# Reading an antibody's interface with a Dps protein

The surface this antibody Fv covers is mostly helical and rich in acidic side chains, with a few lysines and nonpolar residues among them. It belongs to the Dps DNA-binding ferritin-like protein of an uncultured Caudovirales phage. All structures and binding outcomes here are computed predictions, and none comes from an assay.

Target sequence: MVTFTASIEQKADPVMDYVICLLNSVTTAHILHLSSRSYSQHKALEAFYTEIGDHVDDFVEAFQGKYGLLTKYPATADLFAEQDPIAYLEYLKTEVTTLRRADGFPQDSELQNITDEIMQLIDSTLYKLKFLA

Starting design: VH: DVQLQESGPSLVKPSQTLSLTCSVTGDSSSIIRLSWIRKFPGNRLEYMGYVKRDGDPYYNPSLKSRISITRDTSKNQYYLDLNSVTTEDTATYYCANYFLDYWGQGTLVTVSA VL: DIVLTQSPATLSVTPGNSVSLSCRASQSVSSRLHWYQQKSHESPRLLIKFASTRLSGIPSRFSGSGSGTDFTLSINSVETEDFGMYFCQQRESKPLTFGGGTKLEIK

The two are predicted to dock like this:
Amino acid sequence: MVTFTASIEQKADPVMDYVICLLNSVTTAHILHLSSRSYSQHKALEAFYTEIGDHVDDFVEAFQGKYGLLTKYPATADLFAEQDPIAYLEYLKTEVTTLRRADGFPQDSELQNITDEIMQLIDSTLYKLKFLA
Amino acid sequence: DVQLQESGPSLVKPSQTLSLTCSVTGDSSSIIRLSWIRKFPGNRLEYMGYVKRDGDPYYNPSLKSRISITRDTSKNQYYLDLNSVTTEDTATYYCANYFLDYWGQGTLVTVSA
Amino acid sequence: DIVLTQSPATLSVTPGNSVSLSCRASQSVSSRLHWYQQKSHESPRLLIKFASTRLSGIPSRFSGSGSGTDFTLSINSVETEDFGMYFCQQRESKPLTFGGGTKLEIK
């Protein structure tokens, strides 16, 4: 078994940042769904938080099978109170794009394929939020 | 790289259970979910379902209570069981990874009295 | 279920000519639409993922376009090795579904 911990700095741990960012997106999207005044946005956000958690599980489990357990999850998480759902998903797209290319982020094809699924879910959700009424 | 190979009987009688095995060799850690797909005579493809690494399955509603997809972690093997088959279940059966970019060779199963 | 309708069912072409294959979805699949090739007695081969992203090792004469409900696979200058079945597949909604296929054959 190969340990990944030797190559990851605590403050600049792109894998942990990626996983935490996406776990937070489950709750954030759920809150935006509950506070939505648009039925179409309500449904798009529901589809997002329902699916994204499975992708995060897929990633973490595949990562840990290759590299060992992720540890040092933060004890607390800051969640947004209210935000424009389009702005939030655009922010999330930027974060995923940046982190997947960072030093210390794995380039294994199956992990990058999972990230492709995540990116396309973000894009599909943005399409629904922007163009469906 | 990962390799997938289907195995099982080529002939099954109506009302019996169709049972197939998918054996995974090579980089088995790259299989996050193992899918089963079938191709009917006439070239129609049907996605049957998957099983996750932890054993949690998803089944196409069209197959509901007839289908079971399981895995044996110690053997790197995945199993398809399809109950109460009819001649309409005659098809070539494939296993594939979740992304459907790695497929087995396929195995033809004929359901006939 | 999202129905994918492929046309034409059969497309006859002389090698060297270019073709376009159509896939229409019964509802939007955004860009979560993929293209497969299947030759006789072979397993399906993924060519294009997410409507337009060609997989490594796939010749540049293959390209995909479209979003929403209407998608096209283009093959510029068809070669003899390209004949076979072509399927589209969507991953927007479960169950995952495939189109009925287009048979590309020699004219």

Binder residues are marked heavy or light, and all others belong to the target. Numbering runs sequentially along each chain.

## Heavy I to N at position 32, heavy F to N at position 99

What do these edits do to the starting design's interaction with the target?

Prediction: They loosen it greatly, and both are dropped. Heavy I32 in CDR-H1 rests against D58 and I114, and heavy F99 in CDR-H3 against N113, I114 and E117. The edited design has no reliable pose, but polar asparagines are probably poor cover for nonpolar I114.

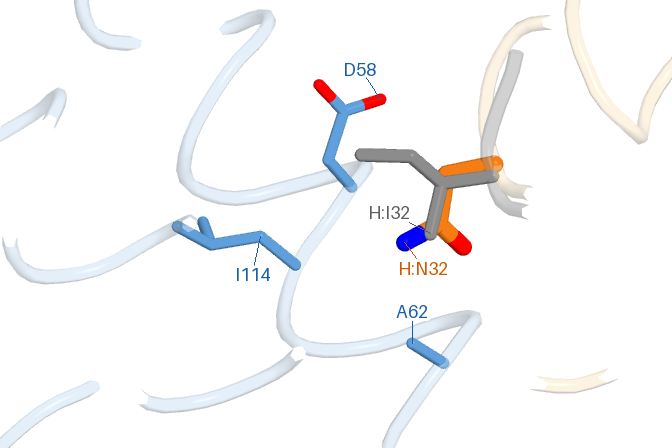
Heavy I to N at position 32, overlaid on the earlier pose near D58, A62 and I114, with the old side chain gray, the new one orange and target residues blue. Each close-up shows one of several predicted models, with close polar atoms joined by dashes; the text counts only contacts that most of the models share.

## Heavy F to S at position 99, light S to D at position 28

For binding, is this design an improvement or a regression?

Prediction: A large regression, so the starting design stays. No dependable pose emerges. Serine lacks the bulk of heavy F99, while light position 28 in CDR-L1, which only grazes Y127, acquires a charge. Either edit could be responsible.

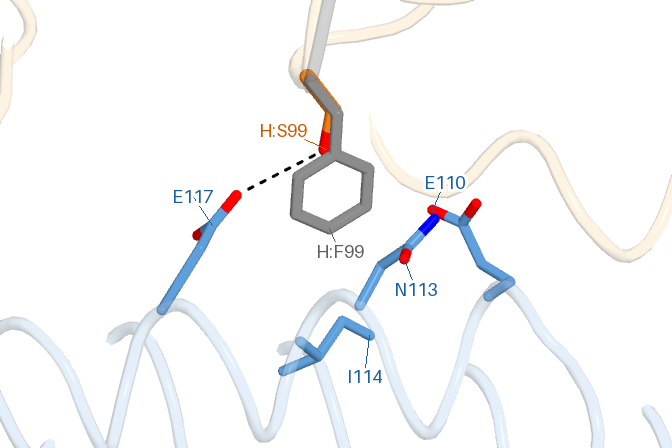
Heavy F to S at position 99, with target E110, N113, I114 and E117.

## Light S to I at position 30, light T to R at position 53

Do these edits make the association less stable?

Prediction: Yes, it becomes less stable, and neither is kept. Light S30 in CDR-L1 lies against S124, whereas light T53 in CDR-L2 has no lasting contact. The new design cannot be placed with confidence, leaving the cause unclear.

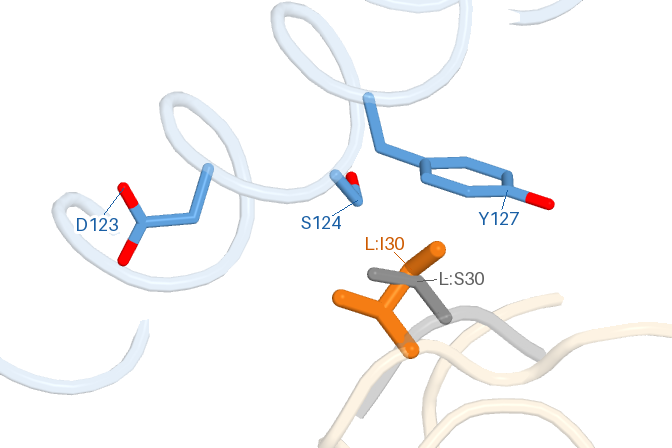
Light S to I at position 30, with target D123, S124 and Y127.

## Light S to L at position 28, light S to V at position 30

Does this pair affect how the antibody binds?

Prediction: It seems to: binding improves greatly, making this the best design so far. Light L28 packs against Y127 and L132, where serine only brushes Y127. Light V30 keeps the S124 contact and adds Y127. Nearby, light S31 gains a hydrogen bond to Q120, and light R32 loses its salt bridge to E117.

Together, the new side chains probably bury a nonpolar patch. The earlier setback with isoleucine at light position 30 may reflect its extra bulk or its companion edit.

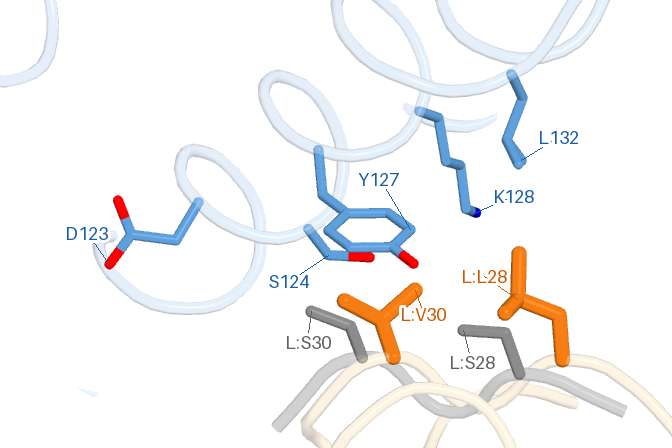
Light S to L at position 28 and S to V at position 30, with target S124, Y127 and L132.

## Heavy R to L at position 33, heavy F to I at position 99

How do these edits rate as changes to binding?

Prediction: Very harmful, most likely, and both are discarded. Leucine cannot form the salt bridge that heavy R33 in CDR-H1 makes with D58. Isoleucine stays nonpolar but may fit N113, I114 and E117 less well than a flat ring. Without a trustworthy pose, both explanations are tentative.

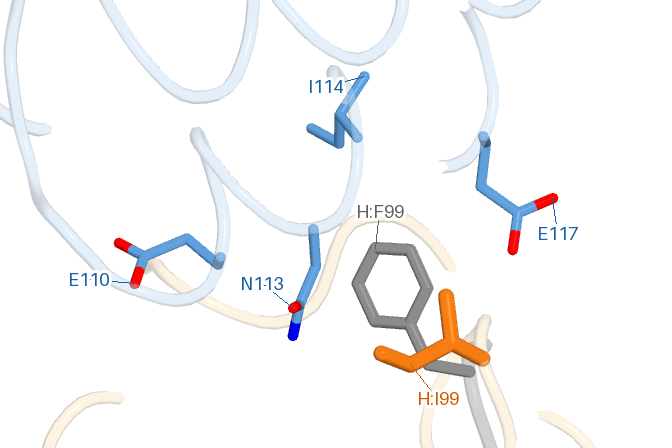
Heavy F to I at position 99, overlaid on the earlier pose near target N113, I114 and E117.

## Light V to S at position 30, light E to K at position 92

Would you call this design a gain or a loss for binding?

Prediction: Seemingly a large loss, so the best design so far stands. The pose is uncertain, but serine presumably gives up the packing of light V30 against Y127. In CDR-L3, light E92 pairs with K128, which a lysine would be expected to repel.

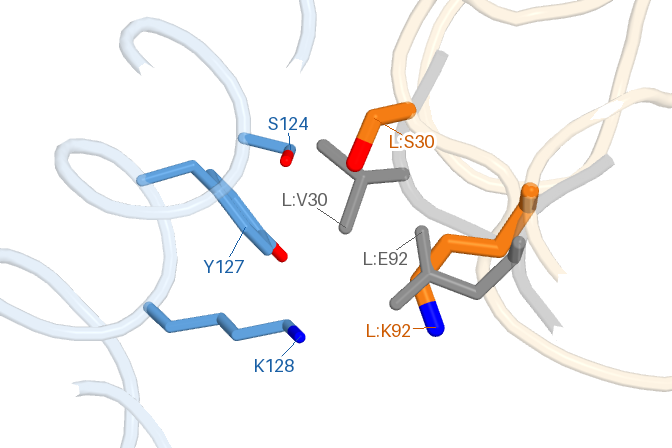
Light V to S at position 30 and E to K at position 92, with target S124, Y127 and K128.

## Heavy I to V at position 32, light F to A at position 50

What do these edits do to the interaction?

Prediction: They tighten it, and both are carried forward. Heavy V32 still meets D58 and I114 but lets go of E110. In CDR-L2, light A50 touches only Q120, whereas phenylalanine also covers D116 and E117.

Heavy D101 gains a hydrogen bond to N113 and light R32 regains its bridge to E117, though light S31 loses its bond to Q120. Smaller side chains may leave room for polar partners to meet.

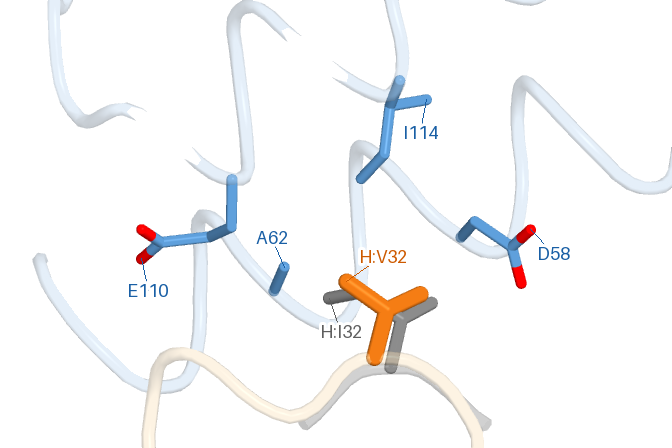
Heavy I to V at position 32, with target D58, A62, E110 and I114.

## Heavy R to L at position 53, light R to P at position 32

Is this an improvement or a regression from the best design so far?

Prediction: A large regression, and it is set aside. Heavy R53 in CDR-H2 lies against E61 and A62, while light R32 in CDR-L1 bridges to E51 and E117 and touches Q120. No convincing pose remains. Losing two positive charges probably hurts on this acidic surface, and proline may also distort the loop.

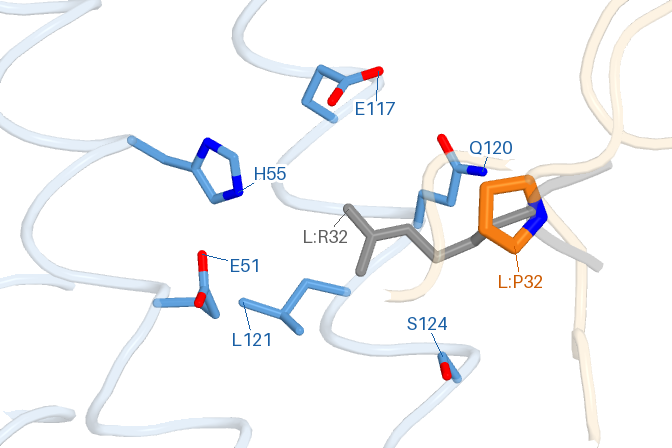
Light R to P at position 32, with target E51, E117 and Q120.

## Heavy R to V at position 53, heavy D to A at position 101

Does this pair make the association less stable?

Prediction: Yes, much less stable, so neither edit stays. Heavy V53 hardly reaches E61 and loses A62. Heavy A101 in CDR-H3 cannot keep aspartate's hydrogen bond to N113, and the bond from heavy S29 to K66 also disappears. The shorter side chains seem unable to replace what they remove.

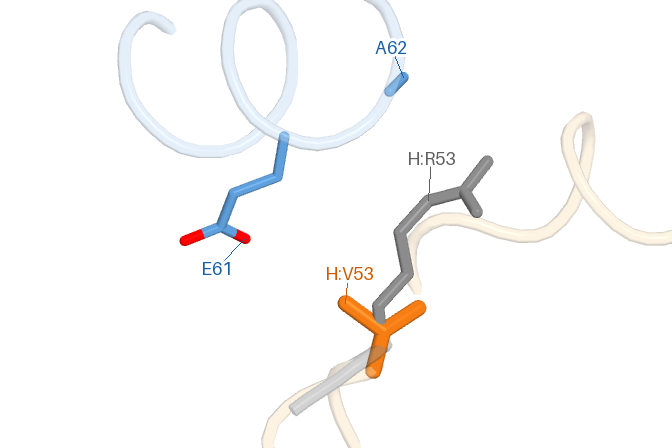
Heavy R to V at position 53, with target E61 and A62.

## Heavy S to A at position 30, light R to Y at position 32

Do these edits affect binding?

Prediction: They seem to: binding weakens sharply, and both are dropped. Heavy A30 in CDR-H1 loses serine's contact with E110. Light Y32 touches Q120 and hydrogen-bonds to the backbone of D116 and Q120, but arginine's bridges to E51 and E117 vanish, and light A50 leaves Q120. Neutral hydrogen bonds may be a poor exchange for charge pairing here.

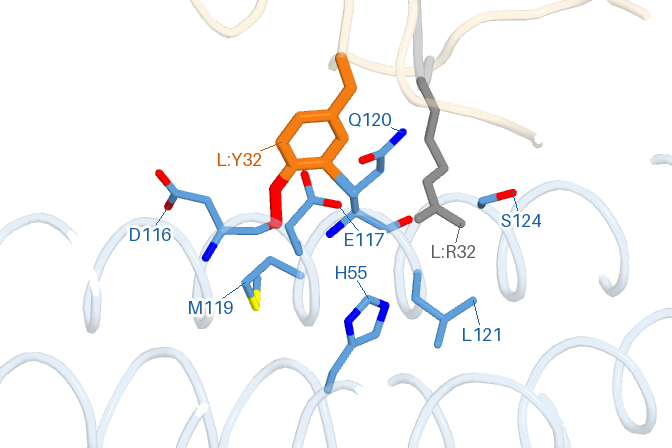
Light R to Y at position 32, with target D116, E117 and Q120.

## Light T to D at position 53, light L to F at position 96

How does this pair rate for binding?

Prediction: Beneficial, most likely, and this becomes the best design so far. Neither position, in CDR-L2 and CDR-L3 respectively, holds a consistent target contact before or after. Heavy R53 loses its contact with E61, and light R32 its bridge to E117. The contacts do not explain the gain.

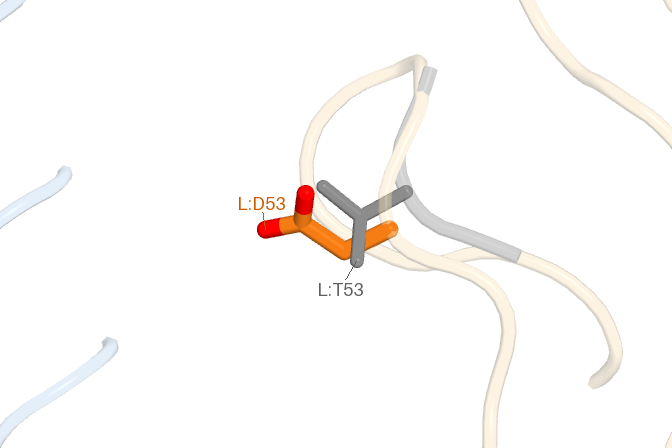
Light T to D at position 53, with no target residue near enough to draw.

## Heavy S to P at position 30, heavy F to L at position 99

In your view, is this a gain or a loss for binding?

Prediction: Seemingly a loss, and the edits are not kept. Heavy P30 settles against E110, which serine only skims. Heavy L99 retains N113 and E117 but loses I114, as does heavy V32. Neighbouring contacts with D58, E61 and A62 rearrange, and heavy S29 loses its bond to K66. Uncovering I114 plausibly outweighs the added packing.

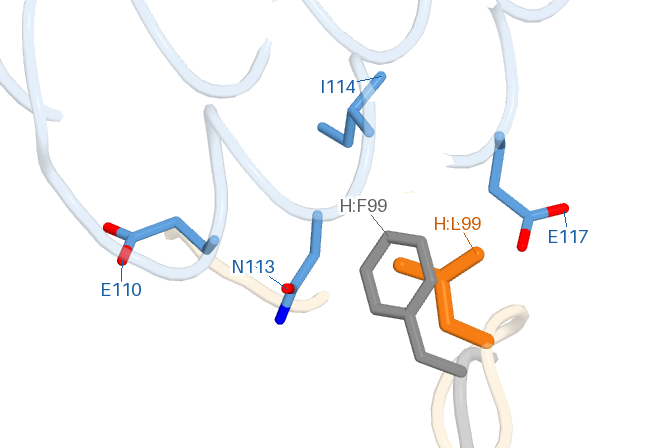
Heavy F to L at position 99, with target E110, N113, I114 and E117.

## Heavy S to V at position 29, heavy Y to R at position 98

What does this pair do to the interaction?

Prediction: It loosens it, so the best design so far is unchanged. In CDR-H3, heavy R98 bridges to D58 and E117 and hydrogen-bonds to H55, where tyrosine merely brushes E117. Other contacts also appear, including a bridge from heavy K52 to D58.

In CDR-H1, however, heavy V29 loses serine's hydrogen bond to K66, and heavy D27 its bridge to that lysine. Heavy V32 leaves I114, and heavy R53 leaves A62. The new salt bridges apparently do not repay these losses.

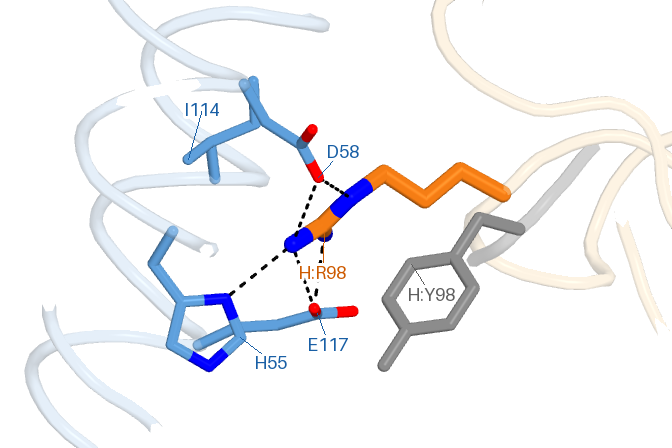
Heavy Y to R at position 98, with target H55, D58, I114 and E117.

## Light V to S at position 30, light K to R at position 49

Is this design an improvement or a regression in binding?

Prediction: A regression, and it is discarded. Light S30 keeps S124 but loses Y127. In the framework, light R49 preserves lysine's hydrogen bond to N113 and bridge to D116, but not its packing against D116. Lost packing at either site could explain the result.

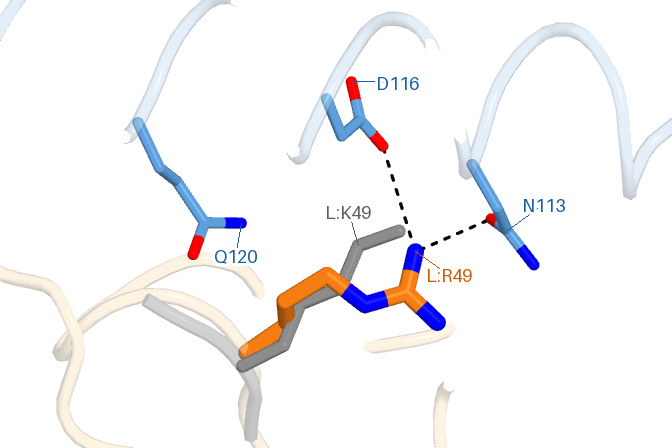
Light K to R at position 49, with target N113, D116 and Q120.

## Heavy D to S at position 56, light L to S at position 28

Do these edits destabilize the association?

Prediction: Yes, severely, and neither is adopted. Heavy position 56 in CDR-H2 has no persistent target contact with either side chain. Light S28 gives up leucine's hold on Y127 and L132, which makes it the likelier cause, although the edits are not tested separately.

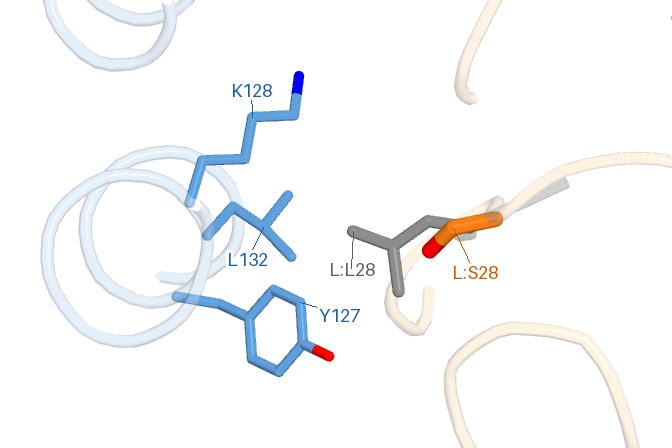
Light L to S at position 28, with target Y127, K128 and L132.

## Light R to N at position 32, light R to H at position 91

Does this pair affect how the antibody binds?

Prediction: It seems to: binding weakens greatly, and both edits are dropped. Light R32 bridges to E51 and lies against Q120 and L121, while light R91 in CDR-L3 bridges to E117. The new pose is unresolved, but shorter, largely uncharged side chains are unlikely to satisfy those glutamates.

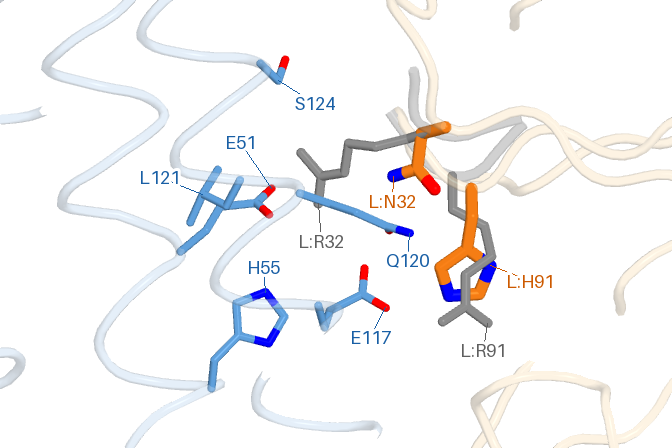
Light R to N at position 32 and R to H at position 91, with target E51, E117, Q120 and L121.

## What this target wants from a binder

The best design overall carries heavy V32 and light L28, V30, A50, D53 and F96. It is predicted to bind far better than the starting design.

Final design: VH: DVQLQESGPSLVKPSQTLSLTCSVTGDSSSIVRLSWIRKFPGNRLEYMGYVKRDGDPYYNPSLKSRISITRDTSKNQYYLDLNSVTTEDTATYYCANYFLDYWGQGTLVTVSA VL: DIVLTQSPATLSVTPGNSVSLSCRASQLVVSRLHWYQQKSHESPRLLIKAASDRLSGIPSRFSGSGSGTDFTLSINSVETEDFGMYFCQQRESKPFTFGGGTKLEIK

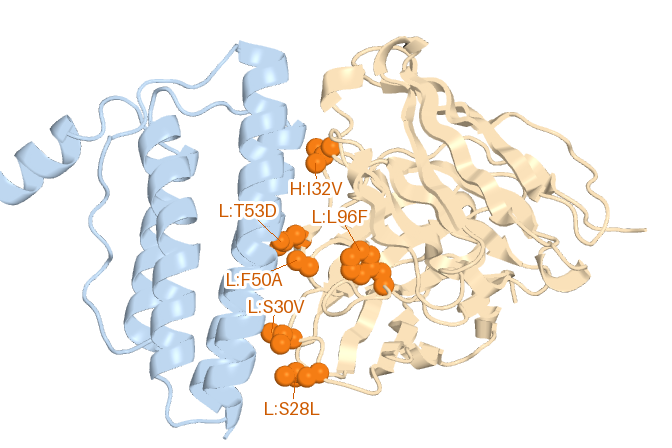
The whole final complex, with the target pale blue, the binder pale orange and side chains that differ from the start as orange spheres.

The predictions favor nonpolar cover at two sites. Light L28 and V30 cover the patch around Y127, while heavy V32 and aromatic heavy F99 cover I114. A small residue at light position 50 also appears to suit the surface.

They also favor complementary charges: heavy R33 with D58, heavy K52 with D54, light R32 with E51, light K49 with D116 and light R91 with E117. Heavy D27 and light E92 pair with target K66 and K128. Heavy S29 and D101 add hydrogen bonds to target K66 and N113, and heavy R53 rests against A62.

Because the edits come in pairs, each position's role remains an inference. Still, the predictions argue against replacing heavy F99 or the interface arginines, returning light position 28 or 30 to serine, reversing the charge of light E92, or adding contacts at the expense of those with target K66 and I114.